# Design review: a minibinder against translation initiation factor IF-3

The starting design is a 78-residue, three-helix minibinder against bacterial translation initiation factor IF-3. Every structure and outcome here reflects how a prediction model sees the interface, and none comes from a laboratory measurement.

Target sequence: MVPEKRERINEQIRFPQIRVISDTGEQLGVMTPDEANSIARSRGLDLVEVAPEARPPVCKILDYGKMRYENSKRAKPKTQTEIKTITLRPKTGEHDLQTKLKNARKFIAKGSKVKFQVRLRGRERARPDMWAAQLADILKRLEDVAVVTQAPQPEGRVISAMVEPIKS

Starting design: GGYDEEGFSEEDAREALQTVIDTADENQDFFGEHDLWAPYADIVLRAQLIRNSDDLSEEDYDIAQDLLNEIRRILESQ

This is the structural model for those sequences.
Amino acid sequence: MVPEKRERINEQIRFPQIRVISDTGEQLGVMTPDEANSIARSRGLDLVEVAPEARPPVCKILDYGKMRYENSKRAKPKTQTEIKTITLRPKTGEHDLQTKLKNARKFIAKGSKVKFQVRLRGRERARPDMWAAQLADILKRLEDVAVVTQAPQPEGRVISAMVEPIKS
Amino acid sequence: GGYDEEGFSEEDAREALQTVIDTADENQDFFGEHDLWAPYADIVLRAQLIRNSDDLSEEDYDIAQDLLNEIRRILESQ
């Protein structure tokens, strides 16, 4: 839960030790926020917490204002990926499932492969076979447009499967 | 959480970007062991910036897919 949906920057970063990546991509190592902020200030840049969930958190030195501006003006991607990933939860409701299947059909119609992942959390991980069976049943709804090329199977914290367009 | 007439929603794009973040986080030990913190940081930052932006589009969903494939390519290249 984050009251602001923005990255912590500069003096907002309070974790005792952080991993710092330079503006050129060089790993500067693990240090205190005070040390990192001093480096960023000496270069006229900002310190930005880019991966708050890592331990230690990963931070990068960069021009934050420029980065936010360029993000707001980002160009459309020119490459079309061949694999689209659709994520489900074990308790995905029917309405949300229909939306995701509609998206899957759209990607399949464009020639994309679709990887389905059922994300498991906590006690849900105790029953991977049950969730794999549920995913298999869901994939039957796409049998008119796609073939299953990877059957539902556990992969780390997810149950995943792959489908591909039916050749014409 | 709305559903628009085009069958695409900002929620779909935000969820895809969150999947990028979760996938990278799930594999952070791999990135650390192979000294790949720079691409890790770049991928996660891009995903977070877009996820936190206003007015997400289908193009942003496509960016999330590109980032997921980049993670997969990195994991497979080692």

Binder helix 2 lies along target Val50, Ala51, Val58 and Met67, with binder Trp37 at one end resting against target Arg19, Gln27 and Val58. Helix 1 runs from target Lys100 and Asn103, past Thr87 and Arg119, to the target loop carrying Glu53 and Ala54. Helix 3 offers acidic side chains to target Arg74, Lys76, Lys84 and Lys106.

Each candidate carries one substitution in the binder and is compared with the parent, meaning the best design so far.

## Helix 1 and the flanking contacts

The first candidate, p.Asp25Arg, reverses the charge of a helix 1 residue that only grazes target Glu53 and Ala54. Predicted binding is essentially unchanged, and the starting design remains the parent. The arginine lies against target Glu53 and forms a salt bridge with it, but binder Thr19, Asp22 and Val44 lose contacts, which may offset the gain.

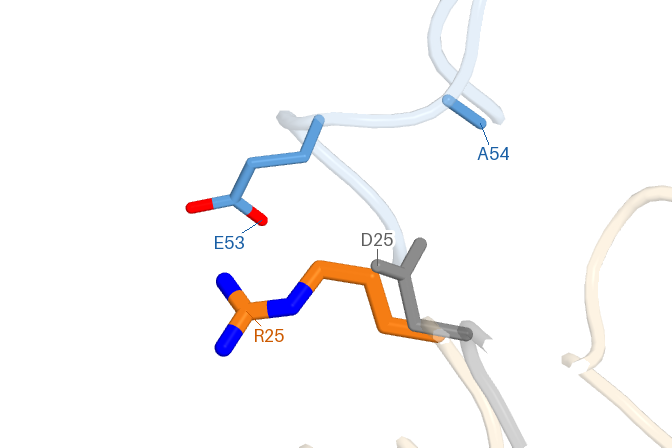
The p.Asp25Arg substitution beside target Glu53 and Ala54, with the old side chain in gray, the new one in orange and target residues in blue. Throughout, dashed lines are the polar contacts of just the one model drawn; some don't hold up in repeat predictions, and the text doesn't count them.

In p.Glu15Asp, a helix 1 glutamate that forms a salt bridge with target Lys100 is shortened by one carbon. The change is predicted to be tolerated, without benefit, and is not kept. Aspartate finds no lasting partner, and contacts from binder Gln48 and Asp66 also lapse, so the salt bridge probably contributes little.

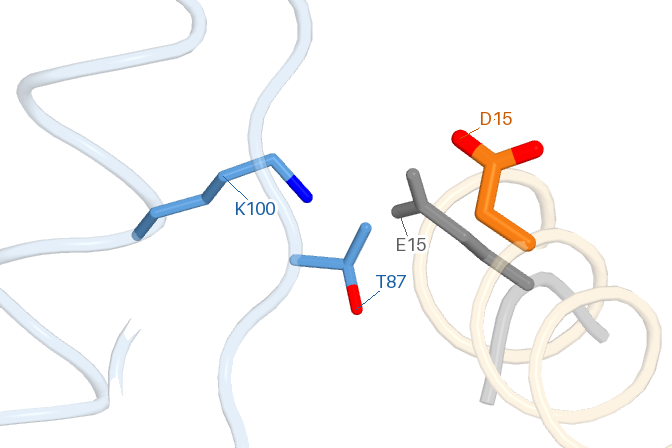
The p.Glu15Asp substitution with target Thr87 and Lys100.

One turn along, p.Thr19Leu replaces a threonine that hydrogen bonds to target Thr87. This candidate is predicted to bind about as well as the parent, which stays. Leucine settles against target Arg119, while binder Asp22 leaves that residue and binder Leu68 leaves target Thr85. The exchange appears to be an even one.

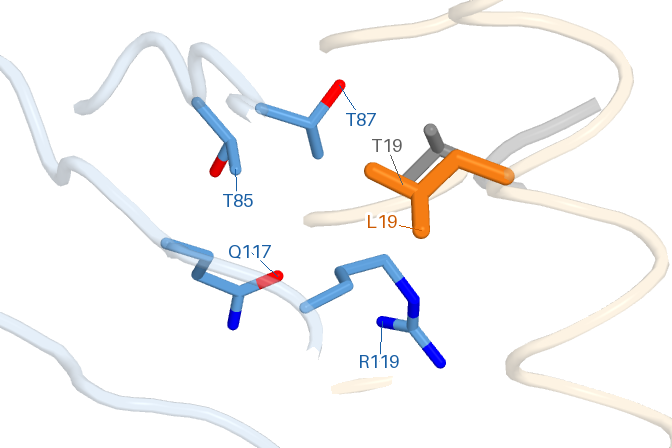
The p.Thr19Leu substitution among target Thr85, Thr87, Gln117 and Arg119.

In the loop before helix 1, p.Gly7Asp adds an acidic side chain where glycine brushes target Lys102 and Asn103. The predicted effect is neutral, so glycine is retained. Aspartate forms a salt bridge with target Lys102, while binder Asp22 and Tyr61 lose contacts. An ion pair on a flexible loop may be worth little, since water competes for both charges.

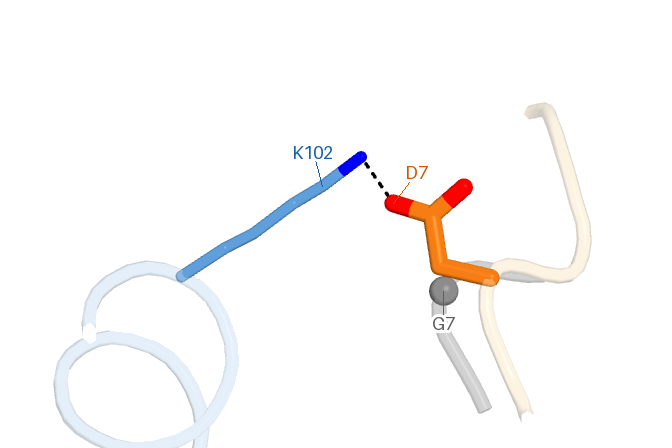
The p.Gly7Asp substitution next to target Lys102.

With p.Thr19Asp, the threonine bonded to target Thr87 gives way to a charged residue. Binding is predicted to stay level, and the parent is unchanged. Aspartate preserves the hydrogen bond and adds a salt bridge to target Arg119. Binder Thr23 also bonds to that arginine, though binder Asp22 and Asp66 lose their packing. Since threonine, leucine and aspartate fare alike, position 19 seems permissive.

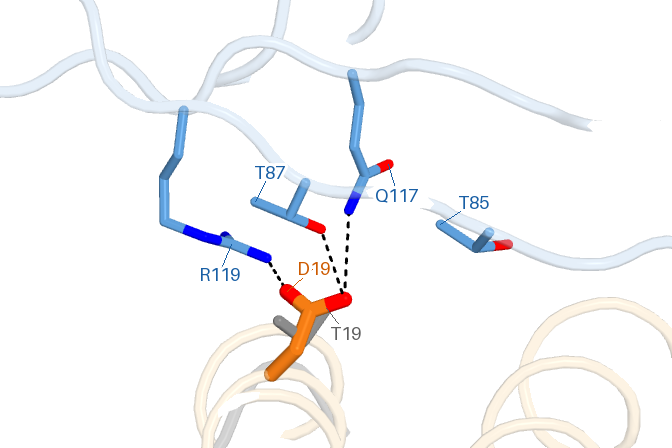
The p.Thr19Asp substitution among target Thr85, Thr87, Gln117 and Arg119.

On helix 3, p.Asp66Ala trims an aspartate that rests on target Thr81. It is predicted to be tolerated but no better, and is set aside. Alanine touches target Pro77 instead, and binder Thr23 gains a hydrogen bond to target Arg119 as binder Thr19, Asp22 and Tyr61 lose contacts. This flank can apparently rearrange at little cost.

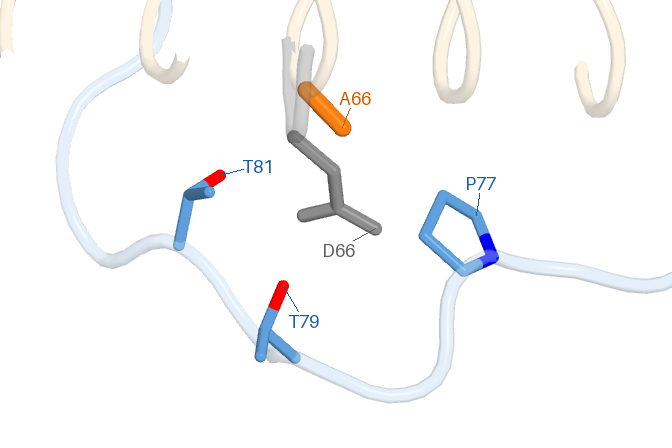
The p.Asp66Ala substitution with target Pro77, Thr79 and Thr81.

## Helix 2 and the adjoining end of helix 1

Midway along helix 2, p.Val44Leu lengthens a hydrophobic side chain that sits against target Ala51. The substitution is predicted to strengthen binding, and this candidate becomes the parent. Leucine still meets target Ala51, while binder Leu45 now reaches target Leu62 and the backbone of binder Leu49 bonds to target Glu7. Binder Tyr40, Asn52 and Asp66 give up some contacts. The extra carbon plausibly fills the space over the target strand more completely.

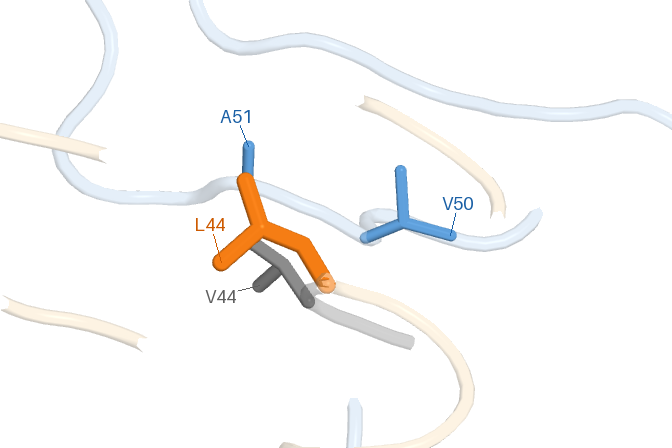
The p.Val44Leu substitution against target Val50 and Ala51.

On the Leu44 parent, p.Asp25Arg again replaces the aspartate that lies just within reach of target Glu53 and Ala54. Here the candidate is predicted to bind more tightly, and Arg25 is carried forward. Arginine packs against target Glu53 and pairs with its charge, and binder Tyr40 gains a hydrogen bond to the same glutamate. Binder Gln28, Tyr40 and Leu49 lose contacts with target Arg55, Val58 and Glu7, respectively. The same salt bridge brings no net gain alongside Val44, so its value probably depends on how the neighbouring helix 2 is seated.

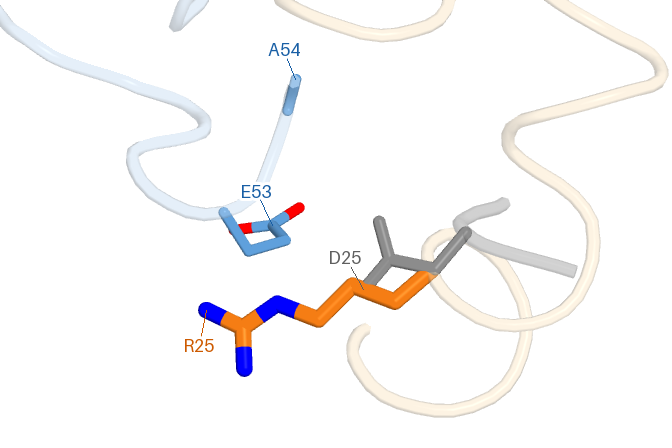
The p.Asp25Arg substitution with target Glu53 and Ala54.

Near the start of helix 2, p.Ala38Val enlarges an alanine in only marginal contact with target Ile21, Gly25 and Gln27. No appreciable change in binding is predicted, and the parent keeps alanine. Valine reaches target Ile21 and binder Leu49 gains packing against target Asn71, but binder Asp35 and Asn69 lose hydrogen bonds. There seems to be room here, with little reward for filling it.

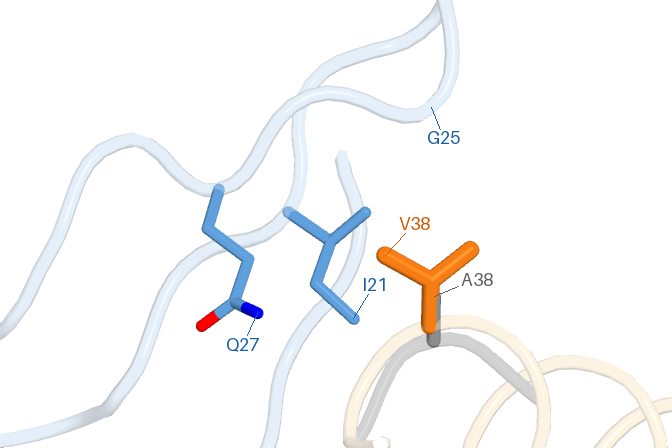
The p.Ala38Val substitution near target Ile21, Gly25 and Gln27.

## The binder loops

Close to the N terminus, p.Glu5Arg reverses the charge of a residue whose backbone hydrogen bonds to target Lys102. Predicted binding matches the parent's, and the substitution is dropped. Arginine makes only glancing contact with target Lys106, which suggests that neither the original bond nor the charge matters much.

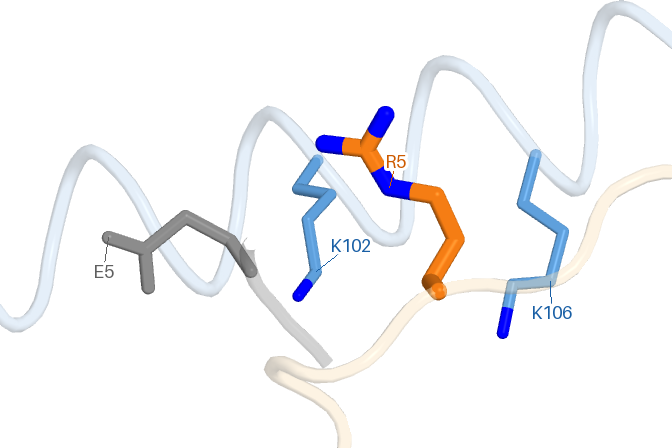
The p.Glu5Arg substitution near target Lys102 and Lys106, with the old binder overlaid on the new pose.

In the loop after helix 2, p.Asp55Tyr puts an aromatic ring in place of an aspartate with no consistent target partner. This is predicted to be advantageous, and Tyr55 joins the parent. The tyrosine lies against target Lys76 and the binder shifts, losing salt bridges to target Lys100 and Arg119 and a hydrogen bond to the backbone of target Thr85. A ring can pack well along a lysine's hydrocarbon stem, which may explain the gain, although that contact cannot be separated from the change in pose.

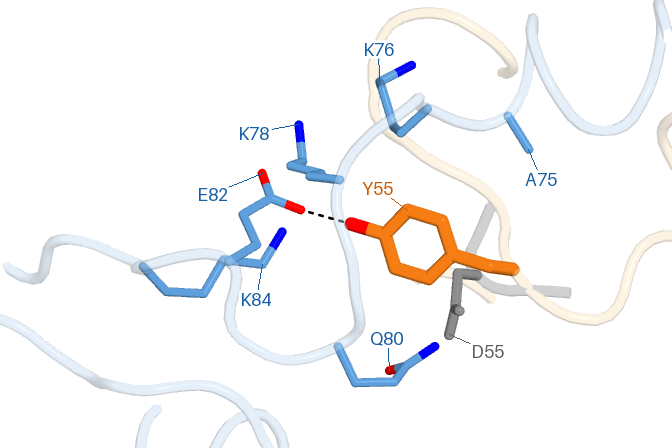
The p.Asp55Tyr substitution near target Ala75, Lys76 and Lys78, with the old binder overlaid on the new pose.

## The helix 2 face and the target's Glu53 loop

Late in helix 2, p.Arg51Gln removes the charge from a residue that has no stable contact with the target. The candidate is predicted to bind more weakly, so arginine stays. Glutamine also finds no partner, but the binder moves, its Asn52 gaining packing against target Lys5 and its Tyr55 leaving target Lys76. Direct contacts at position 51 do not explain the result; arginine may help hold the pose indirectly.

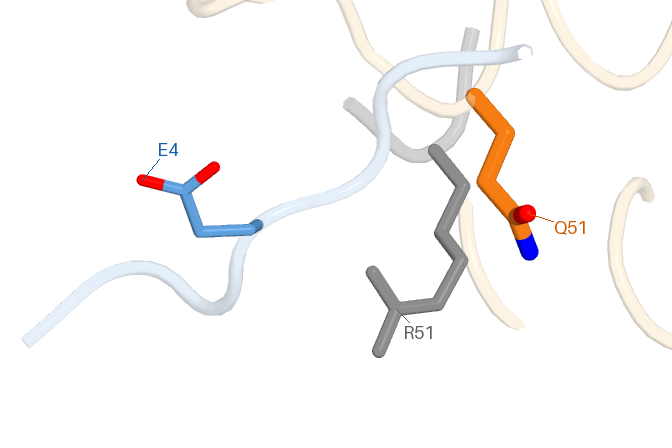
The p.Arg51Gln substitution near target Glu4.

The p.Leu44Tyr candidate places a large aromatic side chain where leucine meets target Ala51. It is predicted to be severely damaging and is rejected. Tyrosine touches both Val50 and Ala51 of the target, yet the pose changes and binder Tyr40 loses its hydrogen bond to target Glu53. The ring is probably too bulky to let the helix sit as before.

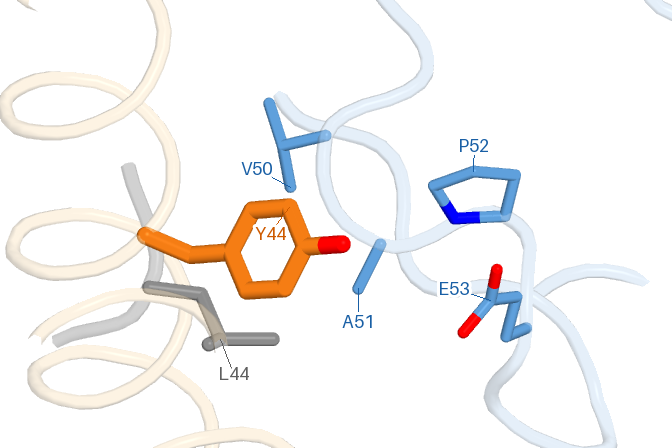
The p.Leu44Tyr substitution with target Val50, Ala51, Pro52 and Glu53.

With p.Trp37Asp, a small acid replaces the helix 2 tryptophan that spans target Arg19, Gln27 and Val58. Predicted binding weakens sharply, and the parent stands. The variant cannot be placed on the target with confidence, so its contacts are unknown. The broad indole ring likely acts as an anchor, covering the valine and the stems of the polar side chains as aspartate cannot.

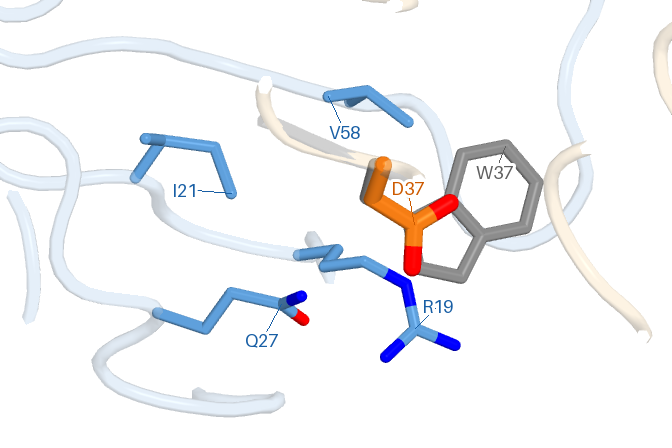
The p.Trp37Asp substitution among target Arg19, Ile21, Gln27 and Val58, with the variant overlaid on the parent's pose.

Toward the end of helix 1, p.Gln28Asn shortens a glutamine that hydrogen bonds to target Glu53 and rests on target Ala54. The substitution is predicted to weaken binding and is not adopted. In a shifted pose, asparagine only skims target Ala54 and the hydrogen bond is gone. Both side chains end in an amide, so lost reach is the likely cause.

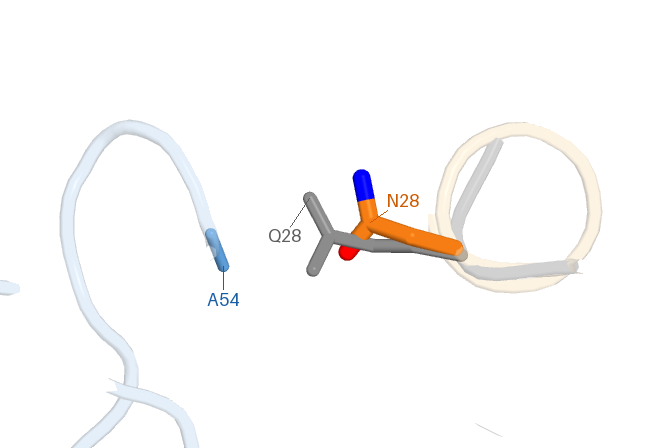
The p.Gln28Asn substitution beside target Ala54, with the old binder overlaid on the new pose.

Back on helix 2, p.Gln48Trp replaces a glutamine that hydrogen bonds to the backbone of target Val50. Weaker binding is predicted, and glutamine is retained. Tryptophan makes only faint contact with target Arg6 and Glu7, the pose moves, and binder Tyr55 parts from target Lys76. The ring seems to forfeit a well-placed polar bond without finding a surface to cover.

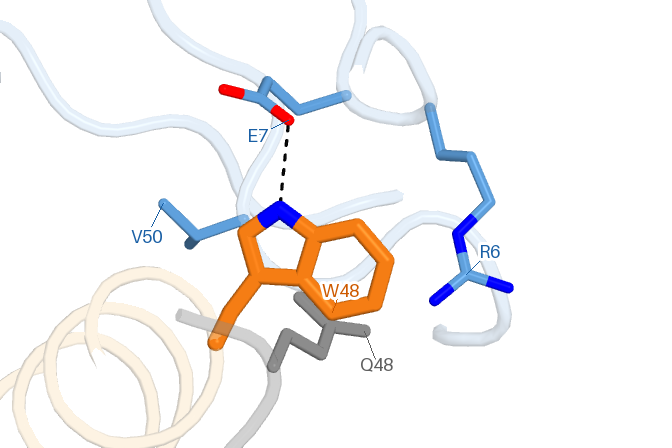
The p.Gln48Trp substitution with target Arg6, Glu7 and Val50.

In p.Arg25Asn, a short neutral amide replaces the helix 1 arginine that lies along target Glu53 and forms a salt bridge with it. This is predicted to be damaging, so the parent keeps arginine. Asparagine hydrogen bonds to target Glu53, but the binder shifts and its Tyr40 no longer does. New hydrogen bonds from binder Gln28 to the backbone of target Arg55, and from the binder's Tyr55 backbone to target Arg74, apparently cannot make up for arginine's charge and length.

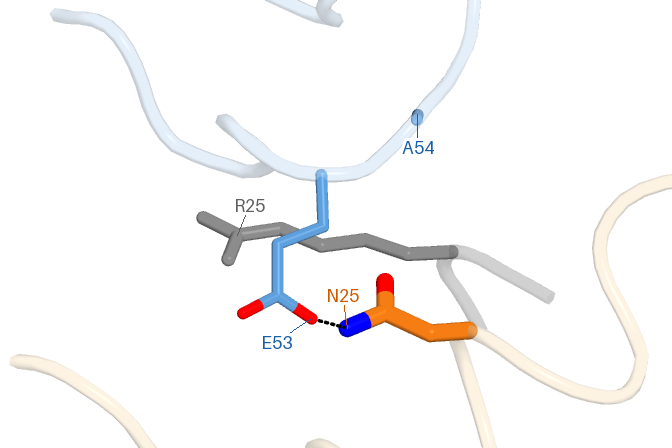
The p.Arg25Asn substitution beside target Glu53 and Ala54.

The p.Leu44Val candidate restores the starting residue where leucine packs against target Ala51. It is predicted to bind far more weakly, and leucine stays. Valine scarcely reaches target Val50, and as the pose changes, binder Ala41 meets that residue while binder Trp37 trades target Gln27 for target Ala54. Together with the tyrosine result, this suggests a narrow size preference, with valine too short and tyrosine too large.

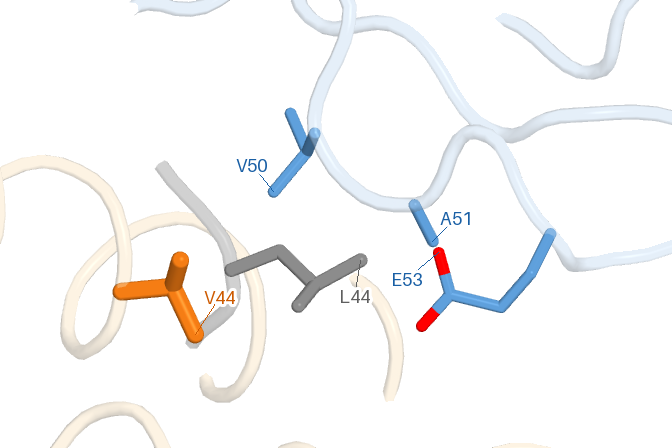
The p.Leu44Val substitution with target Val50, Ala51 and Glu53.

## The whole interface

The best design combines p.Asp25Arg, p.Val44Leu and p.Asp55Tyr. It is predicted to bind far more tightly than the starting design, and its interface is modelled with confidence.

Final design: GGYDEEGFSEEDAREALQTVIDTARENQDFFGEHDLWAPYADILLRAQLIRNSDYLSEEDYDIAQDLLNEIRRILESQ

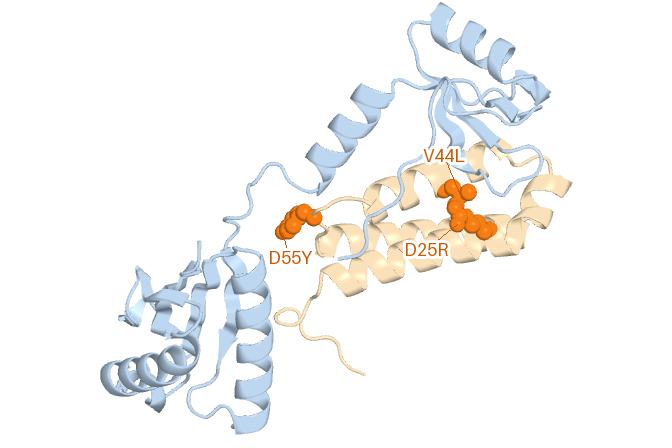
The final complex, with the target in pale blue, the binder in pale orange and the side chains that differ from the start as orange spheres.

The predictions favor an interface carried by binder helix 2. They call for a broad aromatic side chain, tryptophan, at position 37 over target Arg19, Gln27 and Val58, a leucine-sized hydrophobe at 44 against target Ala51, and glutamine at 48 to bond with the backbone of target Val50. Binder Leu45 and Leu49 cover target Met67, and binder Asp42 pairs with target Lys60, although no candidate tests these positions.

Beside that core, target Glu53 is best served by long polar side chains: arginine at binder position 25, once Leu44 is present, and glutamine at 28, joined by a hydrogen bond from binder Tyr40. At the other end of helix 2, the predictions favor tyrosine at 55 against target Lys76, and arginine at 51 despite its lack of a steady partner.

The changes to avoid, on these predictions, are valine or tyrosine at binder position 44, a small acid at 37, a bulky ring at 48, and shorter side chains at 25 or 28. The substitutions tried at positions 5, 7, 15, 19, 38 and 66 make little predicted difference, even when they add a salt bridge, so a new contact there is not enough reason to expect tighter binding.